Biochemist: The target is the cyanophage baseplate Pam3 plug gp18 domain-containing protein from Fibrobacter.

Target sequence: MLQIPISTGGGNHIAETVNVGGTGLAIRLLWNERDGHWFADFESSLGKNFGIRMIPESPLLKSSNRVLPEGDLVLLRNAASGTEQPGYSNLGTEWGLYYVDGKDAEMLHSYGVI

Starting nanobody, numbered sequentially: EVQLVESGGGVVQPGGSLRLSCAASGFTLSRALLYWYRQAAGIERELIASIDKKGRTEFVDSVKGRFTISRDNSENTMYLQMNSLRAEDTGLYYCAALTRSSSGLVFVYWGQGTLVTVSS

A model of the two together, with the target as the first chain:
């Protein structure tokens, strides 16, 4: 699995483009204060997955709408301490956005992560 | 406290060998998914090897046949044996582990990295 770098200097809105497994992926993250979650829009030449609530240990991409040729995105905790949930100030630090290819996704699923 | 500590990095000539160690404390490696990554200057971190809790291993093509991964559960340590080293293998080598805490959350733990330099 590969951690996607997240630029944390932009406040409640983050926008970047990354190459993931040979596919260009546009990522926009918006903090929703009322919901208390980051929401993501994912877009590539293959499709769009908009309005995704970023929750831990769950596949973030829609199974029926292929934004990537294979694999998925997952939010995993990097920090060694606490049961803290993803929040405004800890995305890109204690919580990482990870790309997992098809093989890694199978391993994580069998391990009970996703 | 939970830690992963890499060691065994150094300077080696092309065709040489190194063995990297990843010692864990605060959790049991035998129950984890374990990974080796490397990062060359100016390049993003690359997954190079993995071993699951059943001992099944995966490698990227560029290191297959040259690198092997093992785990010593009695020492709570993972190893990367690197043979036939090339200049392109130069970089920082990181170990990582996924394990489930007693609270039920999955954590990704990272080591600090150990430097491998392959040069004549």
């Amino acid at each position: 699995m590969l951690q996607i770098p997240i630029s944390t200097g932009g406040g409640n809105h983050i926008a970047e483009t990354v190459n993931v497994g040979g596919t260009g992926l546009a990522i926009r993250l918006l903090w929703n204060e009322r919901d208390g979650h980051w929401f993501a829009d994912f877009e590539s030449s293959l499709g769009k997955n908009f309005g995704i609530r970023m929750i831990p240990e769950s596949p973030l991409l829609k199974s029926s709408n292929r934004v990537l040729p294979e694999g998925d995105l997952v939010l995993l905790r990097n920090a060694a301490s606490g049961t803290e949930q993803p929040g405004y100030s800890n995305l890109g630090t204690e919580w990482g956005l990870y790309y997992v290819d098809g093989k890694d996704a199978e391993m994580l699923h069998s391990y009970g992560v996703i | 406290e939970v830690q992963l500590v890499e060691s065994g990095g150094g300077v080696v000539q092309p065709g040489g060998s190194l063995r990297l160690s990843c010692a864990a404390s605060g959790f049991t490696l035998s129950r984890a998914l374990l990974y080796w990554y490397r990062q060359a200057a100016g390049i993003e971190r690359e997954l190079i090897a993995s071993i699951d809790k059943k001992g099944r291993t995966e490698f990227v093509d560029s290191v297959k046949g040259r690198f092997t991964i093992s785990r010593d559960n009695s020492e709570n340590t993972m190893y990367l044996q690197m043979n036939s080293l090339r200049a392109e293998d130069t970089g920082l080598y990181y170990c990582a582990a996924l394990t489930r805490s007693s609270s039920g959350l999955v954590f990704v733990y990272w080591g600090q990295g150990t430097l491998v330099t392959v040069s004549s």

Structural biologist: All structures and binding effects discussed here are predicted rather than measured.

Biochemist: Binder Val108, in CDR3, rests against target Met1, Leu76 and Tyr98 and pairs backbones with Arg77. Is Val108Leu expected to enhance or reduce affinity?

Structural biologist: Expected to reduce it. No reliable binding pose emerges, perhaps because this site has little room for an extra carbon.

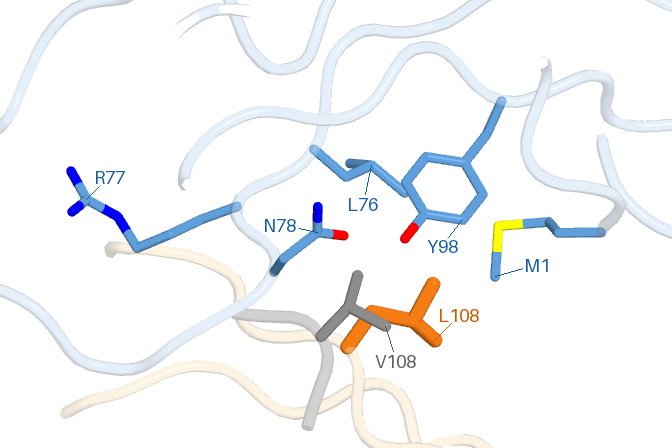
Val108Leu, with the old side chain gray, the new one orange, and target residues including Met1, Leu76 and Tyr98 blue. Dashes in these pictures mark polar contacts in a single prediction; the text goes by what most predictions agree on, which may be fewer bonds.

Biochemist: Binder Val106, also in CDR3, touches target Glu57 and Val113, with a backbone hydrogen bond to Glu57. Would Val106Tyr be a stronger or weaker candidate?

Structural biologist: Neither; it is predicted to be about equivalent. Tyrosine keeps those contacts, suggesting the ring fits. Elsewhere some packing is gained, but binder Arg31 loses its backbone bond to target Tyr111. Valine stays.

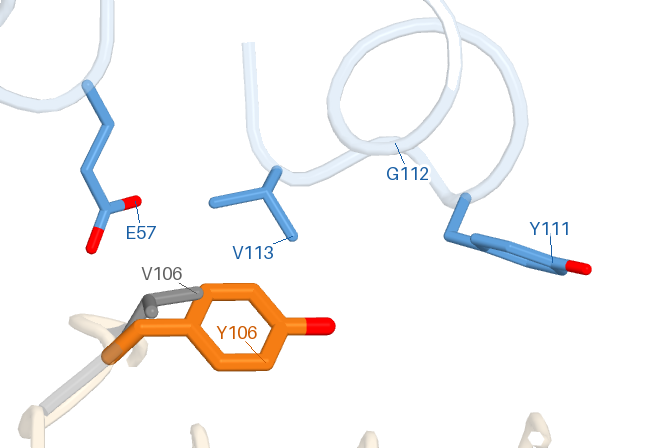
Val106Tyr beside target Glu57, Tyr111 and Val113.

Biochemist: Binder Tyr109, at the end of CDR3, lies against target Ala80. Rate Tyr109Gly: helps, hurts or neutral?

Structural biologist: Neutral, as modelled. Glycine has no lasting contact, and target Glu57 switches from binder Val106 to Leu105. The ring appears dispensable, though the parent sequence keeps it.

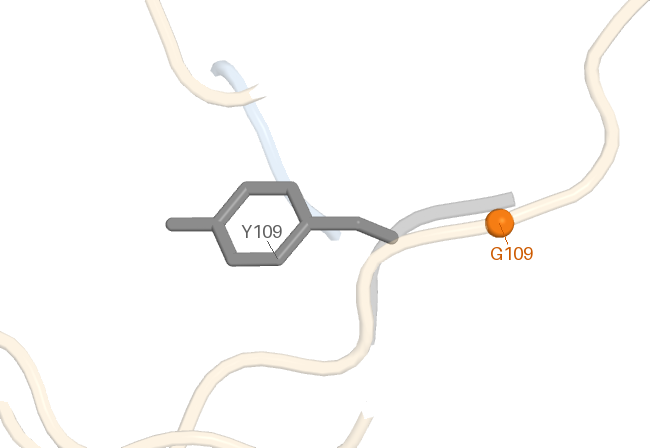
Tyr109Gly, with the old binder superimposed on the new pose and no target residue near enough to show.

Biochemist: Binder Leu98, in CDR3, touches target Met1 and makes a backbone hydrogen bond to Tyr111. Should Leu98Trp enhance or reduce affinity?

Structural biologist: It is expected to reduce it. The complex becomes uncertain, possibly because the indole is too bulky.

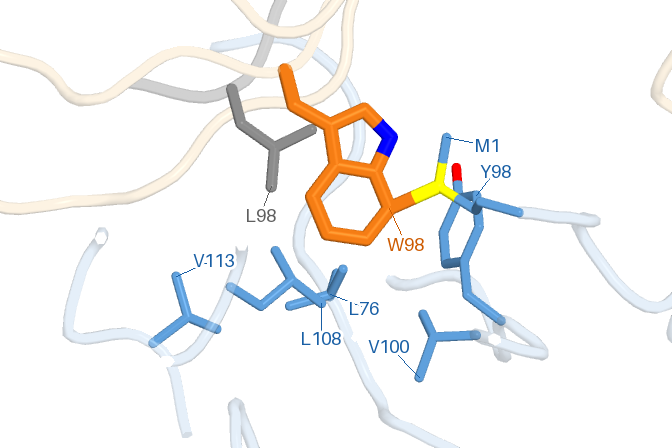
Leu98Trp among target Met1, Leu76, Tyr98 and Leu108.

Biochemist: Would Leu98Phe, putting a smaller ring beside target Met1, be a stronger or weaker candidate?

Structural biologist: Weaker than the parent sequence, by prediction, with no dependable pose. Phenylalanine is hydrophobic too, so shape probably matters.

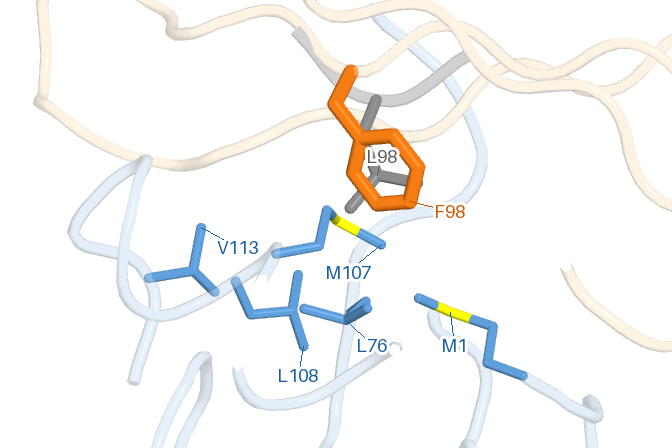
Leu98Phe among target Met1, Met107 and Leu108.

Biochemist: How does Leu98Thr rate, at that same contact?

Structural biologist: It hurts predicted binding and leaves the placement unclear. Threonine is shorter and more polar, and may underfill the space leucine occupies.

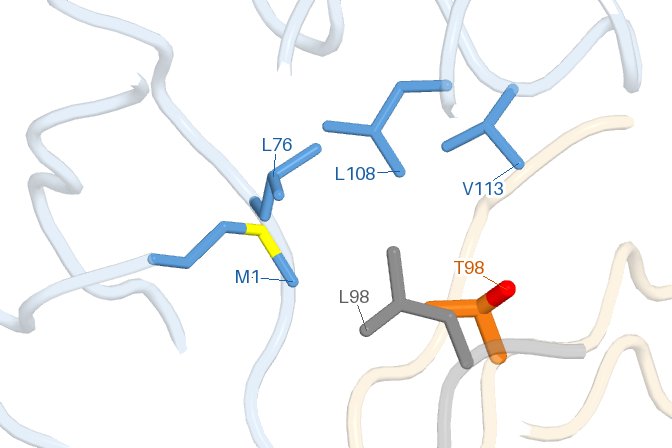
Leu98Thr near target Met1, Leu76 and Leu108.

Biochemist: And is Leu98Tyr expected to be enhancing or reducing?

Structural biologist: Expected to be reducing, again without a convincing complex. A rigid ring with a hydroxyl probably suits these nonpolar surroundings poorly. Leucine stays.

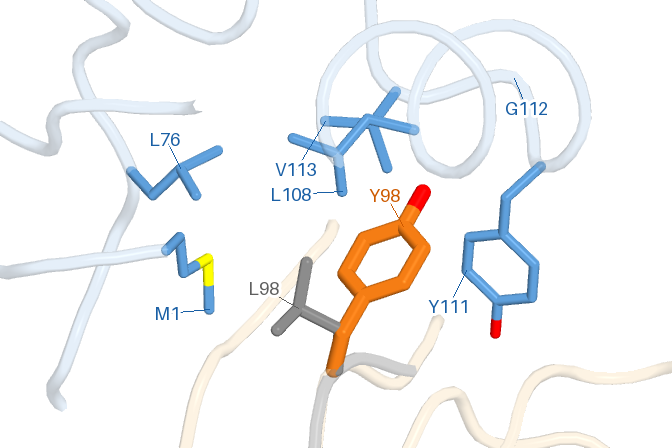
Leu98Tyr superimposed on the earlier pose, near target Met1, Leu108 and Tyr111.

Biochemist: Binder Leu105, in CDR3, leans on target Thr83. Would Leu105Asn be stronger or weaker?

Structural biologist: Neither, in the predictions, so it is not kept. Asparagine only grazes target Arg77. Binder Tyr35 gains a hydrogen bond to target Asp104 while binder Val106 loses its bond to target Glu57, so the changes may cancel.

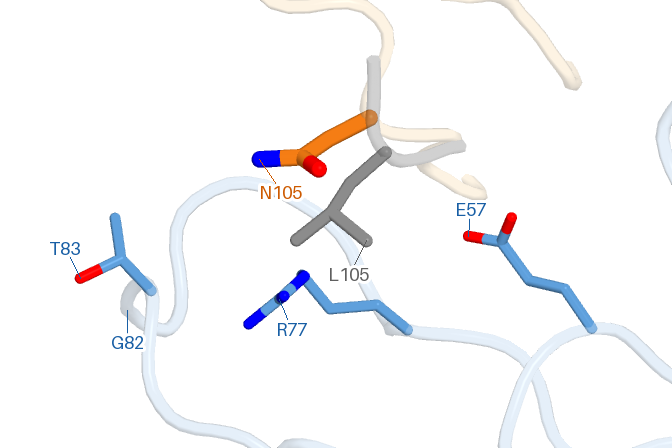
Leu105Asn near target Glu57, Arg77 and Thr83.

Biochemist: Binder Leu33, in CDR1, contacts target Met107 and Tyr111 on a helix. Binder Phe107, in CDR3, contacts target Arg77, Ala79 and Ala80. Rate Leu33Val/Phe107Tyr.

Structural biologist: It helps predicted binding greatly, and this mutant becomes the parent sequence. Val33 touches only target Met107. Tyr107 keeps target Arg77 and Ala79 and hydrogen-bonds to the Gly82 backbone. Binder Leu98 also reaches target Leu108, while binder Val106 leaves target Glu57. Valine may ease crowding at the helix, and the hydroxyl may anchor the loop, but neither mutation can be credited separately.

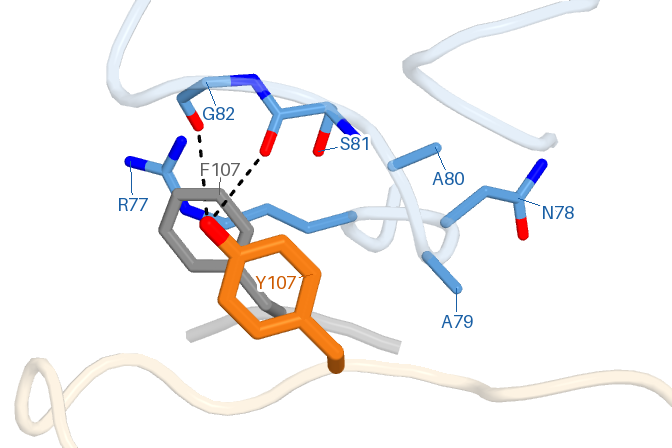
Phe107Tyr beside target Arg77, Ala79 and Gly82.

Biochemist: Binder Val106 now sits against target Tyr111 and Val113. Is Val106Trp expected to enhance or reduce affinity?

Structural biologist: Expected to reduce it. Tryptophan retains only the Val113 contact. Tyrosine was tolerated in the earlier parent sequence, so the difficulty may be the larger ring or the altered surroundings.

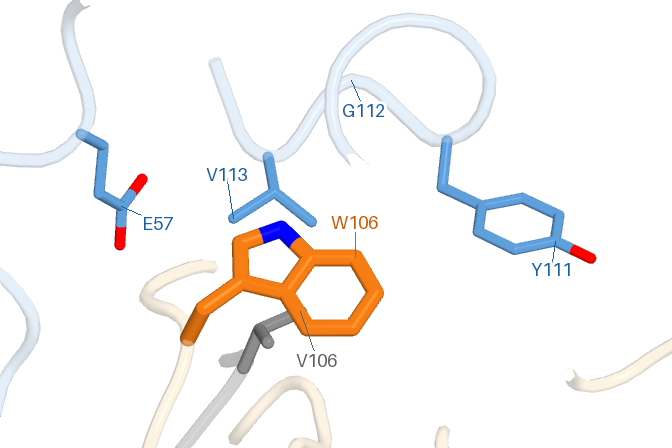
Val106Trp beside target Tyr111 and Val113.

Biochemist: Binder Lys53, in CDR2, now just brushes target Met107 and Tyr111. Would Lys53Pro be a stronger or weaker candidate?

Structural biologist: Stronger, the predictions suggest, and it is carried forward. Proline settles against target Met107, binder Arg56 forms a salt bridge with target Glu106, and binder Tyr35 gains packing with target Asp104. A compact nonpolar ring plausibly suits methionine and may stiffen CDR2.

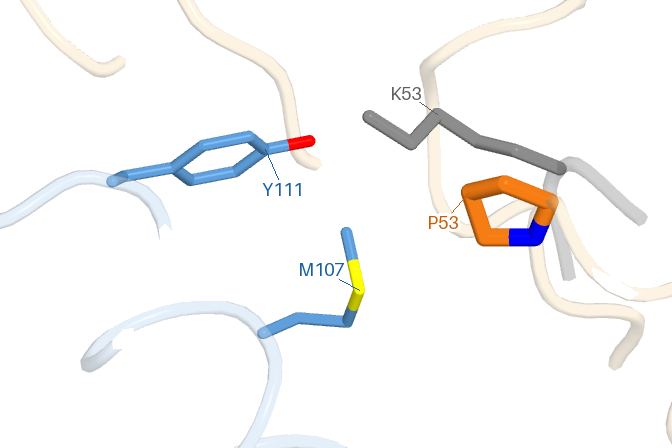
Lys53Pro beside target Met107 and Tyr111.

Biochemist: Binder Arg100, in CDR3, lies against target Tyr111 and hydrogen-bonds to its backbone. Does Arg100Ser help, hurt or do neither?

Structural biologist: It helps, as computed, and joins the parent sequence. Serine still touches Tyr111 but lacks the hydrogen bond, and binder Tyr35 loses its new packing. The contacts do not explain the gain.

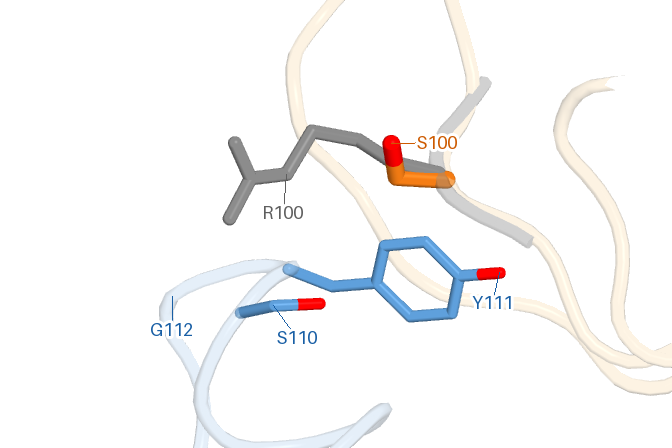
Arg100Ser near target Ser110, Tyr111 and Gly112.

Biochemist: Binder Val33 touches target Met107. Is Val33Tyr expected to be enhancing or reducing?

Structural biologist: Expected to be sharply reducing. Tyrosine reaches both Met107 and Tyr111, but binder Pro53 loses target Met107, and binder Tyr35 loses its hydrogen bond to target Asp104. Binder Asp52 also approaches the like-charged target Glu106. The ring probably displaces its neighbours along the helix.

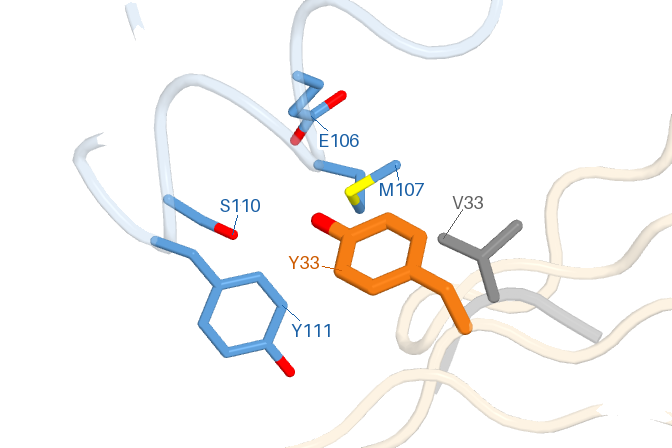
Val33Tyr beside target Glu106, Met107 and Tyr111.

Biochemist: Binder Leu98 now nestles among target Met1, Leu108 and Tyr111. Would Leu98Arg be stronger or weaker?

Structural biologist: Far weaker, by prediction, with no trustworthy pose. Burying a long, charged side chain among hydrophobic groups is likely costly.

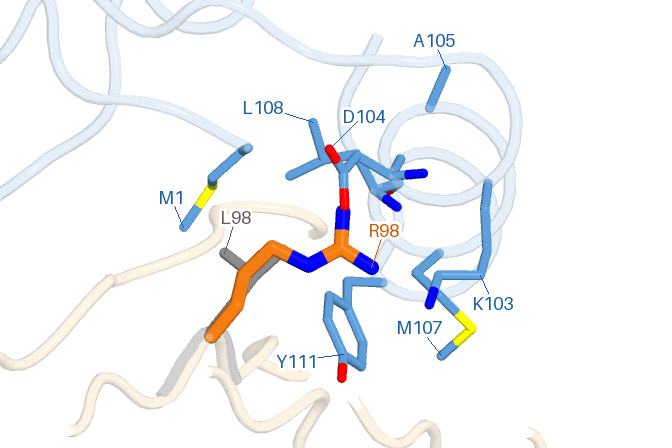
Leu98Arg superimposed on the earlier pose, near target Met1, Asp104, Leu108 and Tyr111.

Biochemist: Binder Ser50, in CDR2, has no persistent target contact. Rate Ser50Thr.

Structural biologist: Neutral, as modelled. Threonine makes none either, so its added methyl seems to matter little. Serine stays.

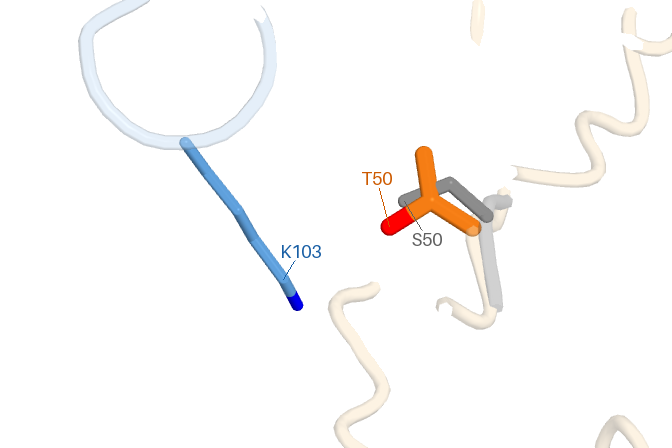
Ser50Thr with target Lys103.

Biochemist: Binder Ala32, in CDR1, skims target Tyr111, and binder Tyr109 now rests on target Ala79. Is Ala32Met/Tyr109Ile expected to enhance or reduce affinity?

Structural biologist: Expected to reduce it greatly. Met32 still hardly reaches Tyr111, and Ile109 has no stable contact. Target Tyr111 loses its backbone bond with binder Arg31 and its packing with binder Leu98. Since glycine was tolerated at 109, methionine may be the disruption, but that was another parent sequence and these mutations are not separated.

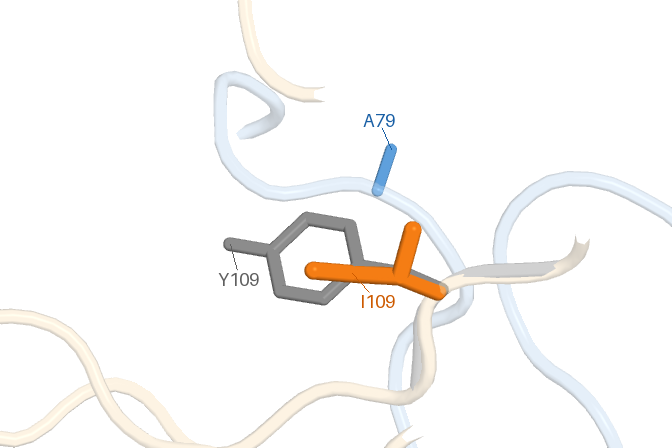
Tyr109Ile with target Ala79.

Biochemist: Which design ranks best overall?

Structural biologist: Leu33Val/Lys53Pro/Arg100Ser/Phe107Tyr, which has a confidently modelled interface and is predicted to bind far better than the start.

Its sequence: EVQLVESGGGVVQPGGSLRLSCAASGFTLSRAVLYWYRQAAGIERELIASIDPKGRTEFVDSVKGRFTISRDNSENTMYLQMNSLRAEDTGLYYCAALTSSSSGLVYVYWGQGTLVTVSS

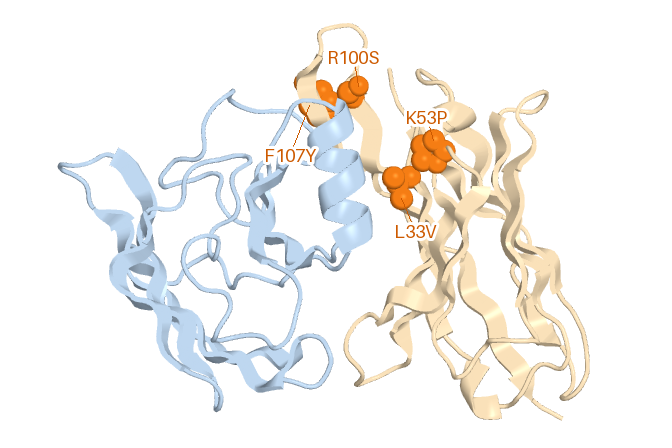
The final complex, with the target pale blue, the binder pale orange and side chains that differ from the start as orange spheres.

Biochemist: What does this target want from a binder?

Structural biologist: The predictions favor closely fitting aliphatic side chains around target Met1. Binder Leu98 meets it along with target Leu108 and Tyr111. Binder Val108 meets it along with target Leu76 and Tyr98, while pairing backbones with Arg77 and Ala79. Binder Tyr35 and Tyr37 add hydrogen bonds to target Asp104 and the Met1 backbone, respectively.

Against target Met107, they favor compact nonpolar residues, binder Pro53 and probably Val33, flanked by salt bridges from binder Arg56 and Glu58 to target Glu106 and Lys103. Serine is preferred to arginine at binder position 100. Binder Tyr107, on target Arg77, is supported only together with Val33, and its Gly82 bond is absent from the final model.

Binder positions 50, 105 and 109 each tolerate the single mutation tried. The predictions argue against replacing Leu98, lengthening Val108, putting tyrosine at 33 or tryptophan at 106, and combining Met32 with Ile109.